Antibody mutations against glucosamine 6-phosphate N-acetyltransferase

The target is glucosamine 6-phosphate N-acetyltransferase from Pentapetalae, a group of flowering plants. The site spans a helical face and neighboring strands and loop residues, where hydrophobic side chains lie among charged ones.

Target sequence: MRANFEDRFWELSALGDDHIISVVEDESSGKIIATGSIFIEKKFLRNCGKVGHIEDVVVDSNARGLKLGKKIIAFLTEHARLMGCYKVILDCSLENRAFYEKCGFKQKEIQMVKYFI

Starting antibody Fv: VH: EVQLVQSGAEVKKPGSSVKVSCKASGGIFSVYIYSWVRQAPGQGLEWMGGIDPFFDTANYAQKFQGRVTITADESTSTAYMELSSLRSEDTAVYYCARLFMMNNSLIATSWGQGTLVTVSS VL: NFMLTQPHSVSESPGKTVTISCTRSSGSIGSDYVYWYQQRPGSAPTTVIYRNDKRASGVPDRFSGSIDSSSNSASLTISGLKTEDEADYYCQSYDKSVKYHVFGGGTKLTVL

This is the structural model for those sequences.
């Protein structure tokens, strides 16, 4: 059986500090206005090093949302550093490259994907 | 490595003000909360207030509301606490603490070395 | 605001186990995470436990934290007690609803 949202939520929660979902809530409305997550990959290479993988970044496109996006990226990056990661990586569209470059990321590799659906 | 270095000890007269600095190194300055905690001689830890530099929002314990001002300067990676209308009972060691908070959950705390402020006539 | 109450002092012999309590005056102990700090004379506090039961980096595994909803309290437990554990210990909670930090009164641990 493939995991549905409920099964996936329990799988991710069991990872503890190795998978963090960050949210920013508008205090006045109670709405979630920015999100992002990070997964900590433990490797055999680099003396059993760790790599942070930033995923699922969603922010409003307005000026506030872009500022909050930078805040989320900074938080997730700092979490990876505290967890002992030697790098943090993400994938983004060409459209979003400039945003992540302003967050201190550099283009390094090209994503290759193979879909099954 | 994270370090918080506070300004040196001060001797003040009643009715004056003191401003203590806390310079942070390591990490991204604005992702942390900077909190101020004091300890009078032989007494426990007393939270005074804190600031989120990213949003430039400060909050204060009710006891200090109106006498304390907490600020941060990202360009120098420095937080400040200013306490006005000093009295002899304000004699204490003043600590800054750097808090890493995510989802309203405190993940890690670093403490400065403390700054002794003595209020005497 | 709630208060956190700790015993003023506790003592125990080397090699034994000590437990320091931290009782919350109103609302549930489980509503807000509990943190524990160690302070040696003349030094700044250092974190030993965060988020109820997680050890800070470099803290020996003989230090542990727990909460108990029935007594509305948190506990710091130190097993295999050593003379270097002699210090003041503070509990603290962050009240996320008002963004205030609440400290316990502190407990002096003596190791004889």
């Amino acid at each position: 059986m493939r995991a549905n949202f409920e099964d996936r939520f329990w799988e991710l929660s069991a990872l503890g500090d190795d998978h963090i979902i960050s949210v920013v809530e508008d205090e006045s409305s109670g709405k979630i206005i920015a999100t992002g997550s990070i997964f900590i990959e433990k490797k055999f290479l680099r003396n059993c090093g760790k790599v942070g993988h930033i995923e699922d970044v969603v922010v409003d496109s307005n000026a506030r949302g872009l500022k909050l996006g930078k805040k989320i990226i900074a938080f997730l990056t700092e979490h990876a550093r505290l967890m002992g990661c030697y790098k943090v990586i993400l994938d983004c569209s060409l459209e979003n490259r400039a945003f992540y470059e302003k967050c201190g990321f550099k283009q390094k590799e090209i994503q290759m994907v193979k879909y099954f659906i | 490595e994270v370090q918080l270095v506070q300004s040196g000890a001060e001797v003040k007269k009643p009715g004056s003000s003191v401003k203590v600095s806390c310079k942070a190194s390591g990490g991204i300055f604005s992702v942390y909360i900077y909190s101020w905690v004091r300890q009078a001689p032989g007494q426990g830890l007393e939270w005074m207030g804190g600031i989120d530099p990213f949003f430039d929002t400060a909050n204060y314990a009710q006891k200090f509301q109106g006498r304390v001002t907490i600020t941060a300067d990202e360009s120098t990676s420095t937080a400040y606490m200013e306490l006005s209308s000093l009295r002899s009972e304000d004699t204490a060691v003043y600590y800054c603490a750097r808090l890493f908070m995510m989802n309203n959950s405190l993940i890690a705390t670093s403490w400065g070395q403390g700054t002794l402020v003595t209020v005497s006539s | 605001n709630f208060m956190l109450t700790q015993p003023h002092s506790v003592s125990e012999s080397p090699g034994k186990t000590v437990t320091i309590s931290c009782t919350r005056s109103s609302g549930s102990i489980g509503s807000d995470y509990v943190y524990w700090y160690q302070q040696r004379p003349g030094s700044a506090p250092t974190t030993v436990i965060y988020r109820n039961d997680k050890r800070a980096s470099g803290v020996p595994d003989r230090f542990s934290g727990s909460i108990d909803s029935s007594s509305n309290s948190a506990s710091l437990t130190i097993s295999g007690l050593k003379t270097e554990d002699e210090a003041d210990y503070y509990c603290q909670s962050y009240d996320k609803s008002v963004k205030y930090h609440v400290f316990g009164g502190g407990t002096k641990l003596t190791v004889l």

Residues are numbered sequentially along each chain, not by an antibody scheme. All structures and outcomes here are computed predictions, and none has been confirmed by experiment.

1. What does heavy-chain P53L, in CDR-H2, do to the starting design? The candidate ranks far higher, and the mutation is carried forward. Proline had no steady target contact and leucine only grazes target Lys71, but the pose shifts. Heavy-chain Ile28 gains packing against target Thr77 and Glu78, and heavy-chain Phe54 gains a backbone hydrogen bond to target Lys71, which loses its salt bridge with heavy-chain Asp52. Removing the rigid proline may let the loop settle differently.

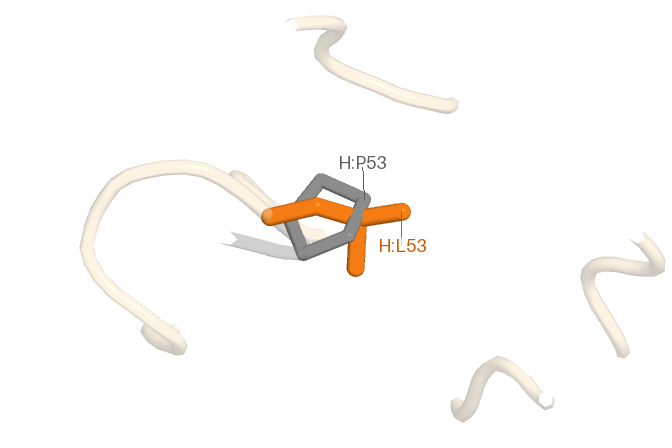
Heavy-chain P53L, old side chain gray and new orange, with the old binder laid onto the new pose and no target residue (otherwise blue) close enough to draw. Dashes in these pictures mark polar contacts in a single prediction; the text goes by what most predictions agree on, which may be fewer bonds.

2. How does heavy-chain Y32V fare in CDR-H1? It ranks lower than the best design so far. Tyrosine lay against target Glu78 and hydrogen-bonded to both it and Arg81, whereas valine makes no lasting contact. These charged residues probably suit a longer side chain with a polar tip.

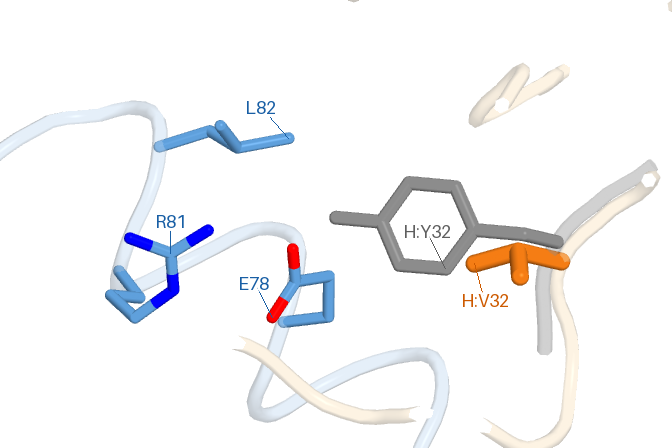
Heavy-chain Y32V with target Glu78, Arg81 and Leu82.

3. What follows from heavy-chain A108V in CDR-H3? This candidate outperforms the best design so far in silico, so later candidates build on heavy-chain P53L+A108V. Alanine touched target Leu82, yet valine has no steady partner. Elsewhere, heavy-chain Ser30 and Leu53 gain backbone hydrogen bonds to target Lys71, and heavy-chain Phe54 meets target Leu68, while some other packing is lost. The benefit appears to be indirect.

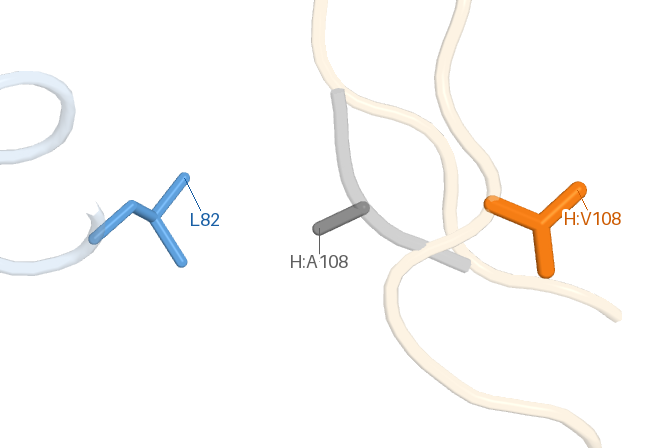
Heavy-chain A108V with target Leu82.

4. Where does heavy-chain F55H, in CDR-H2, rank? It comes out far lower than the best design so far. Phenylalanine rested on the target's strand residues Asp7, Arg8, Phe9 and Val24, while histidine only brushes target Phe9 and Lys71. The more polar ring seems a poor match for the nonpolar parts of this patch.

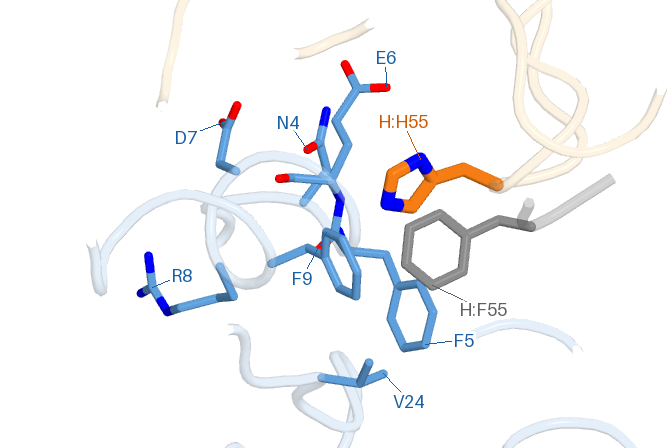
Heavy-chain F55H with target Asp7, Arg8, Phe9 and Val24.

5. What happens with heavy-chain V31H in CDR-H1? It underperforms the best design so far in silico by a wide margin. Valine nestled against target Ala74, Phe75 and Glu78. With histidine the complex cannot be placed reliably, so the new contacts are unknown, though a larger, polar ring may not fit so close to the helix.

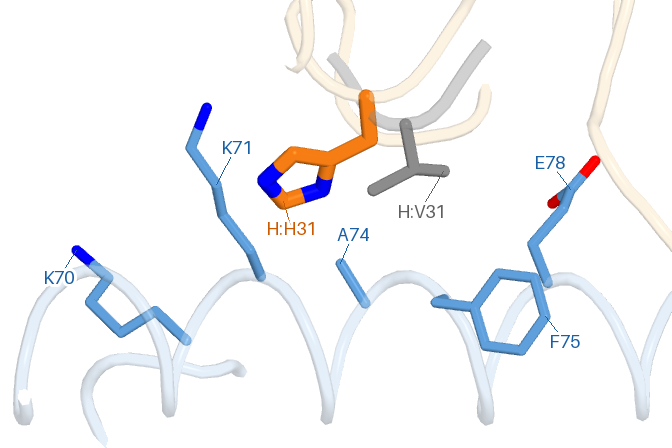
Heavy-chain V31H with target Ala74, Phe75 and Glu78.

6. How does heavy-chain M102Y, in CDR-H3, compare with the best design so far? It ranks lower. Methionine touched target Asp17, His79, Leu82 and Met83. Tyrosine adds a hydrogen bond to Asp17 but gives up Leu82, and light-chain Arg51 loses its salt bridge to that same aspartate. A rigid ring may follow this surface less well than a flexible chain.

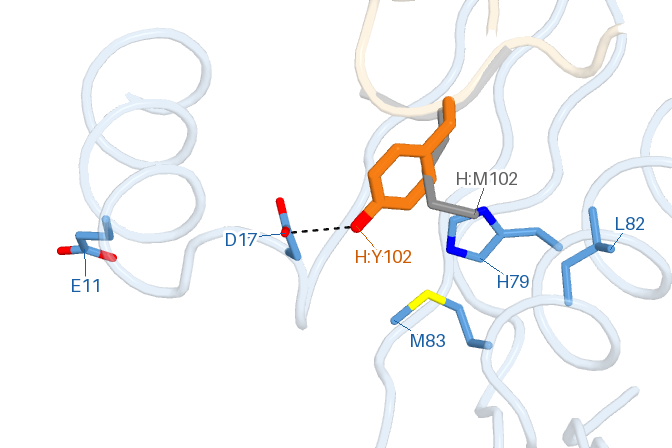
Heavy-chain M102Y with target Asp17, His79, Leu82 and Met83.

7. What is the effect of heavy-chain F100R in CDR-H3? In silico, it underperforms the best design so far. Phenylalanine sat among target Phe75, Glu78, His79 and Leu82, and arginine retains only Phe75 and Leu82. No salt bridge to Glu78 appears, so the mutation probably trades good nonpolar packing for an unpaired charge.

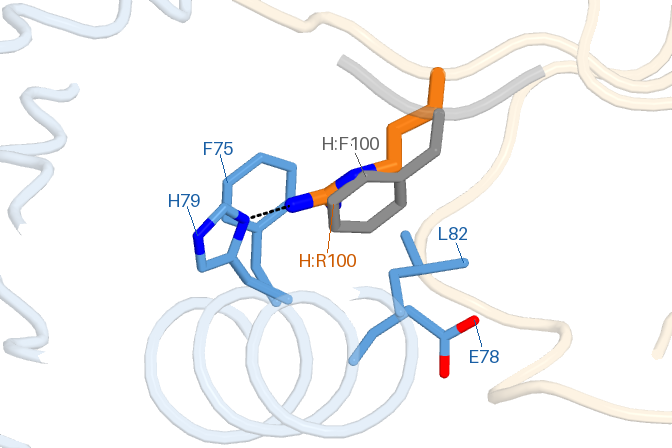
Heavy-chain F100R with target Phe75, Glu78, His79 and Leu82.

8. How does the design respond to heavy-chain T109W in CDR-H3? It ranks far below the best design so far. Threonine leaned on target Leu82, but tryptophan finds no stable contact. Heavy-chain Val108 picks up that leucine, while heavy-chain Ser30 and Leu53 lose their backbone hydrogen bonds to target Lys71. The bulky ring may disturb how the loops sit together.

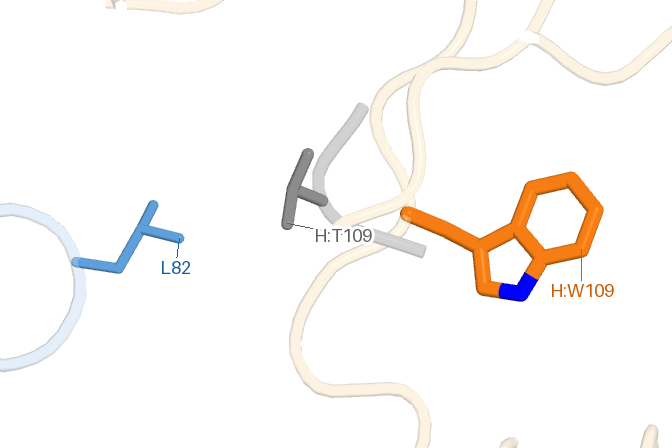
Heavy-chain T109W with target Leu82.

9. What comes of heavy-chain T57I in CDR-H2? It ranks about level with the best design so far and is not kept. Threonine had no steady contact, and isoleucine reaches target Phe5. This added hydrophobic contact, apparently at the edge of the site, seems to count for little.

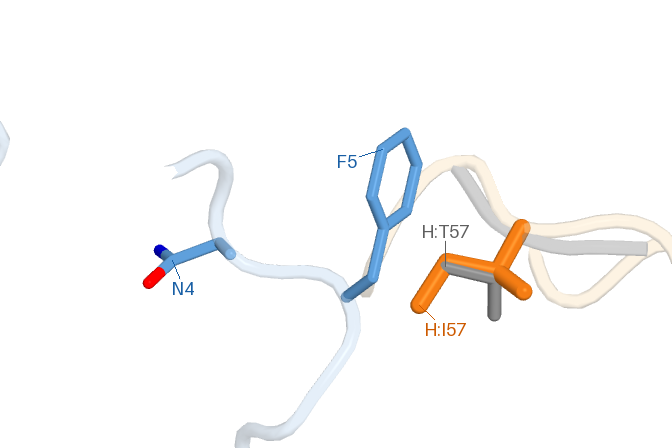
Heavy-chain T57I with target Asn4 and Phe5.

10. How does heavy-chain F100Y do in CDR-H3? The candidate ranks lower than the best design so far. Tyrosine preserves the packing against target Phe75, Glu78, His79 and Leu82 and adds hydrogen bonds to the backbone of Phe75 and His79. These contacts do not explain the drop, although burying a hydroxyl may cost more than its bonds return. As with arginine, extra polarity is disfavored here.

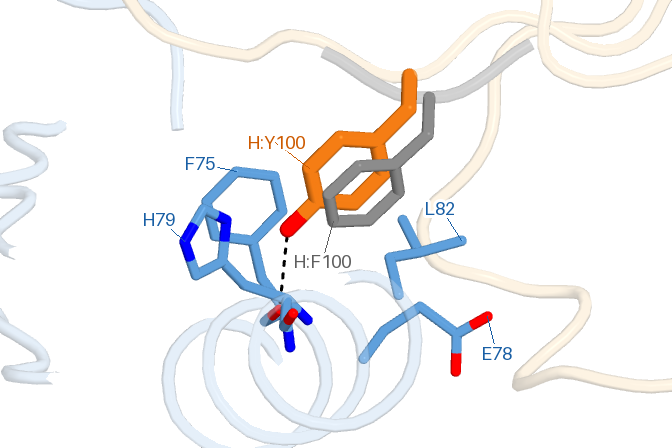
Heavy-chain F100Y with target Phe75, Glu78, His79 and Leu82.

11. Where does heavy-chain N104R, in CDR-H3, leave the design? It underperforms the best design so far in silico. Asparagine lay against target Glu11 and hydrogen-bonded to its backbone. Arginine still has a backbone hydrogen bond with Glu11, but loses the packing and forms no salt bridge. The compact amide probably fits this strand better.

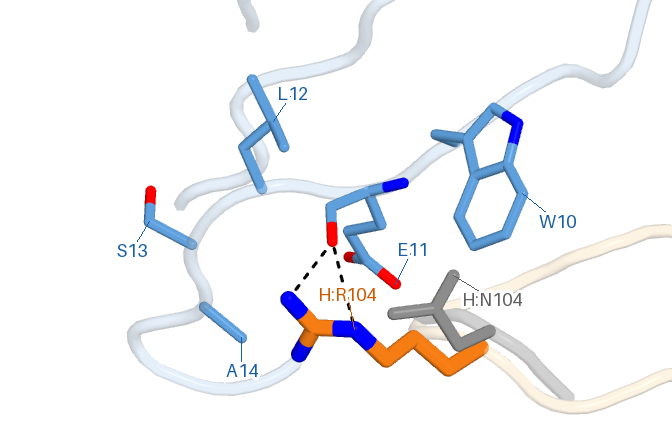
Heavy-chain N104R with target Trp10, Glu11 and Ser13.

12. What does heavy-chain F55M do in CDR-H2? It roughly ties with the best design so far and is not carried forward. Methionine keeps phenylalanine's contacts with target Asp7, Arg8 and Phe9, though not Val24. Set beside histidine, this suggests that hydrophobicity matters more here than a ring. The hydrogen bond from heavy-chain Ser30 to target Lys71 also disappears, so its loss alone need not lower a design.

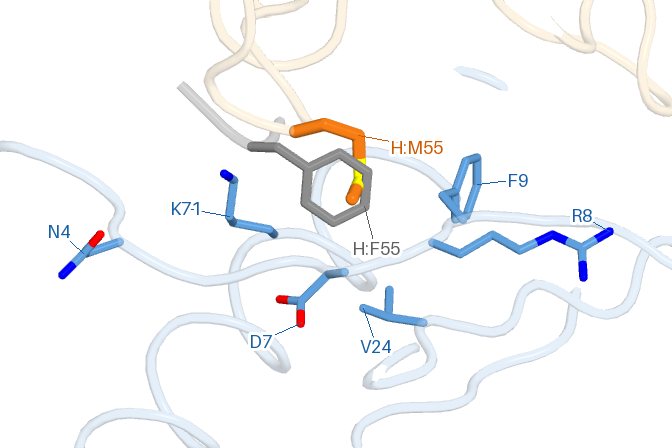
Heavy-chain F55M with target Asp7, Arg8, Phe9 and Val24.

13. How does heavy-chain N103D turn out in CDR-H3? It ranks below the best design so far. Asparagine touched target Ile20 and made a backbone hydrogen bond to target Glu11. Aspartate instead puts a negative charge near that glutamate, and the antibody adopts a different pose. Since the side chains are similar in shape, repulsion is the likely cause.

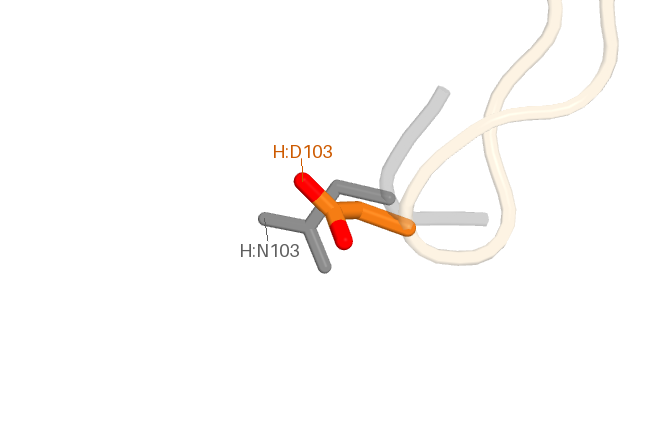
Heavy-chain N103D, with the old binder laid onto the new pose and no target residue close enough to draw.

14. What results from heavy-chain D56H in CDR-H2? Against the best design so far, it underperforms in silico. Aspartate formed a salt bridge with target Lys67, which histidine exchanges for a hydrogen bond to target Lys71. A negative charge probably suits these lysines better than a mostly neutral ring.

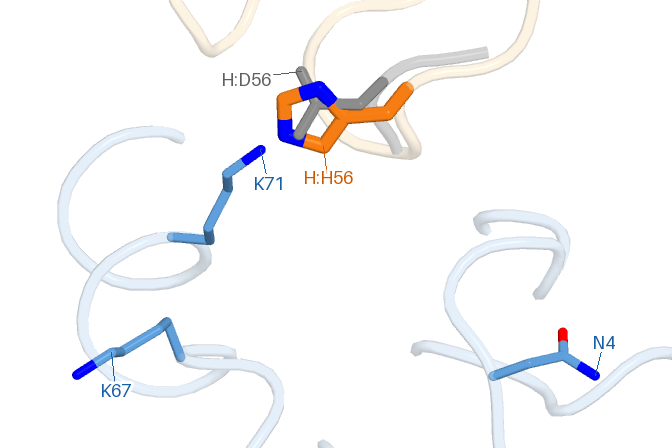
Heavy-chain D56H with target Asn4, Lys67 and Lys71.

15. Where does heavy-chain M102L, in CDR-H3, stand? It ranks lower than the best design so far. Leucine settles against target Ile20 and Phe75, leaving methionine's partners Asp17, His79, Leu82 and Met83. Together with tyrosine, this suggests that the position favors a long, flexible, unbranched side chain.

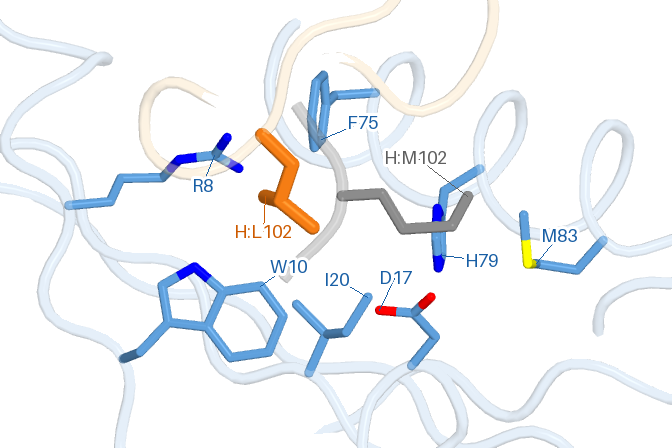
Heavy-chain M102L with target Asp17, Ile20, Phe75, His79 and Met83.

The best design overall is candidate 3, heavy-chain P53L+A108V. It ranks far higher than the start, and its interface is predicted with confidence.

Final sequence: VH: EVQLVQSGAEVKKPGSSVKVSCKASGGIFSVYIYSWVRQAPGQGLEWMGGIDLFFDTANYAQKFQGRVTITADESTSTAYMELSSLRSEDTAVYYCARLFMMNNSLIVTSWGQGTLVTVSS VL: NFMLTQPHSVSESPGKTVTISCTRSSGSIGSDYVYWYQQRPGSAPTTVIYRNDKRASGVPDRFSGSIDSSSNSASLTISGLKTEDEADYYCQSYDKSVKYHVFGGGTKLTVL

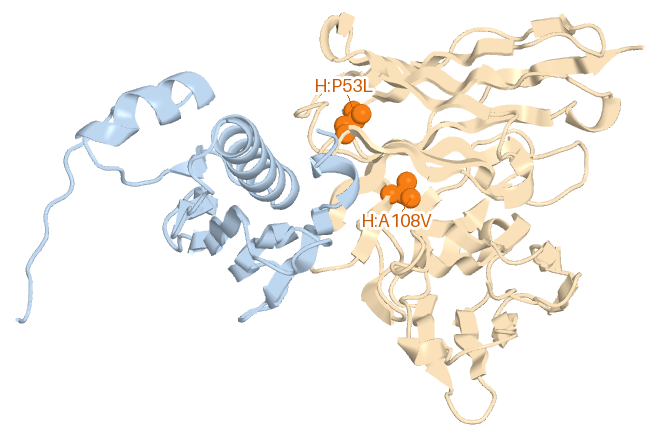
The whole final complex, with the target pale blue, the binder pale orange and the side chains of heavy-chain P53L+A108V as orange spheres.

The predictions favor a binder that covers the target's helical face, from Ala74 to Met83, with closely fitted nonpolar side chains. On the heavy chain, that means a small Val31, a Phe100 ring without a hydroxyl and a flexible Met102. Heavy-chain Phe54 spans the helix and strands, while heavy-chain position 55 suits a hydrophobic residue, either phenylalanine or methionine. Heavy-chain Leu53 and Val108 are also favored, probably for their effect on how the loops sit.

Around this core, the predictions favor matched polar partners: heavy-chain Tyr32 with target Glu78 and Arg81, heavy-chain Asp56 with target Lys67, and the neutral heavy-chain Asn103 and Asn104 with target Glu11. Light-chain Arg51 pairs with target Asp17, though no candidate mutates it. Heavy-chain changes to avoid are histidine at 31 or 55, tryptophan at 109, added polarity at 100 and negative charge at 103. An extra contact does not by itself promise stronger predicted binding.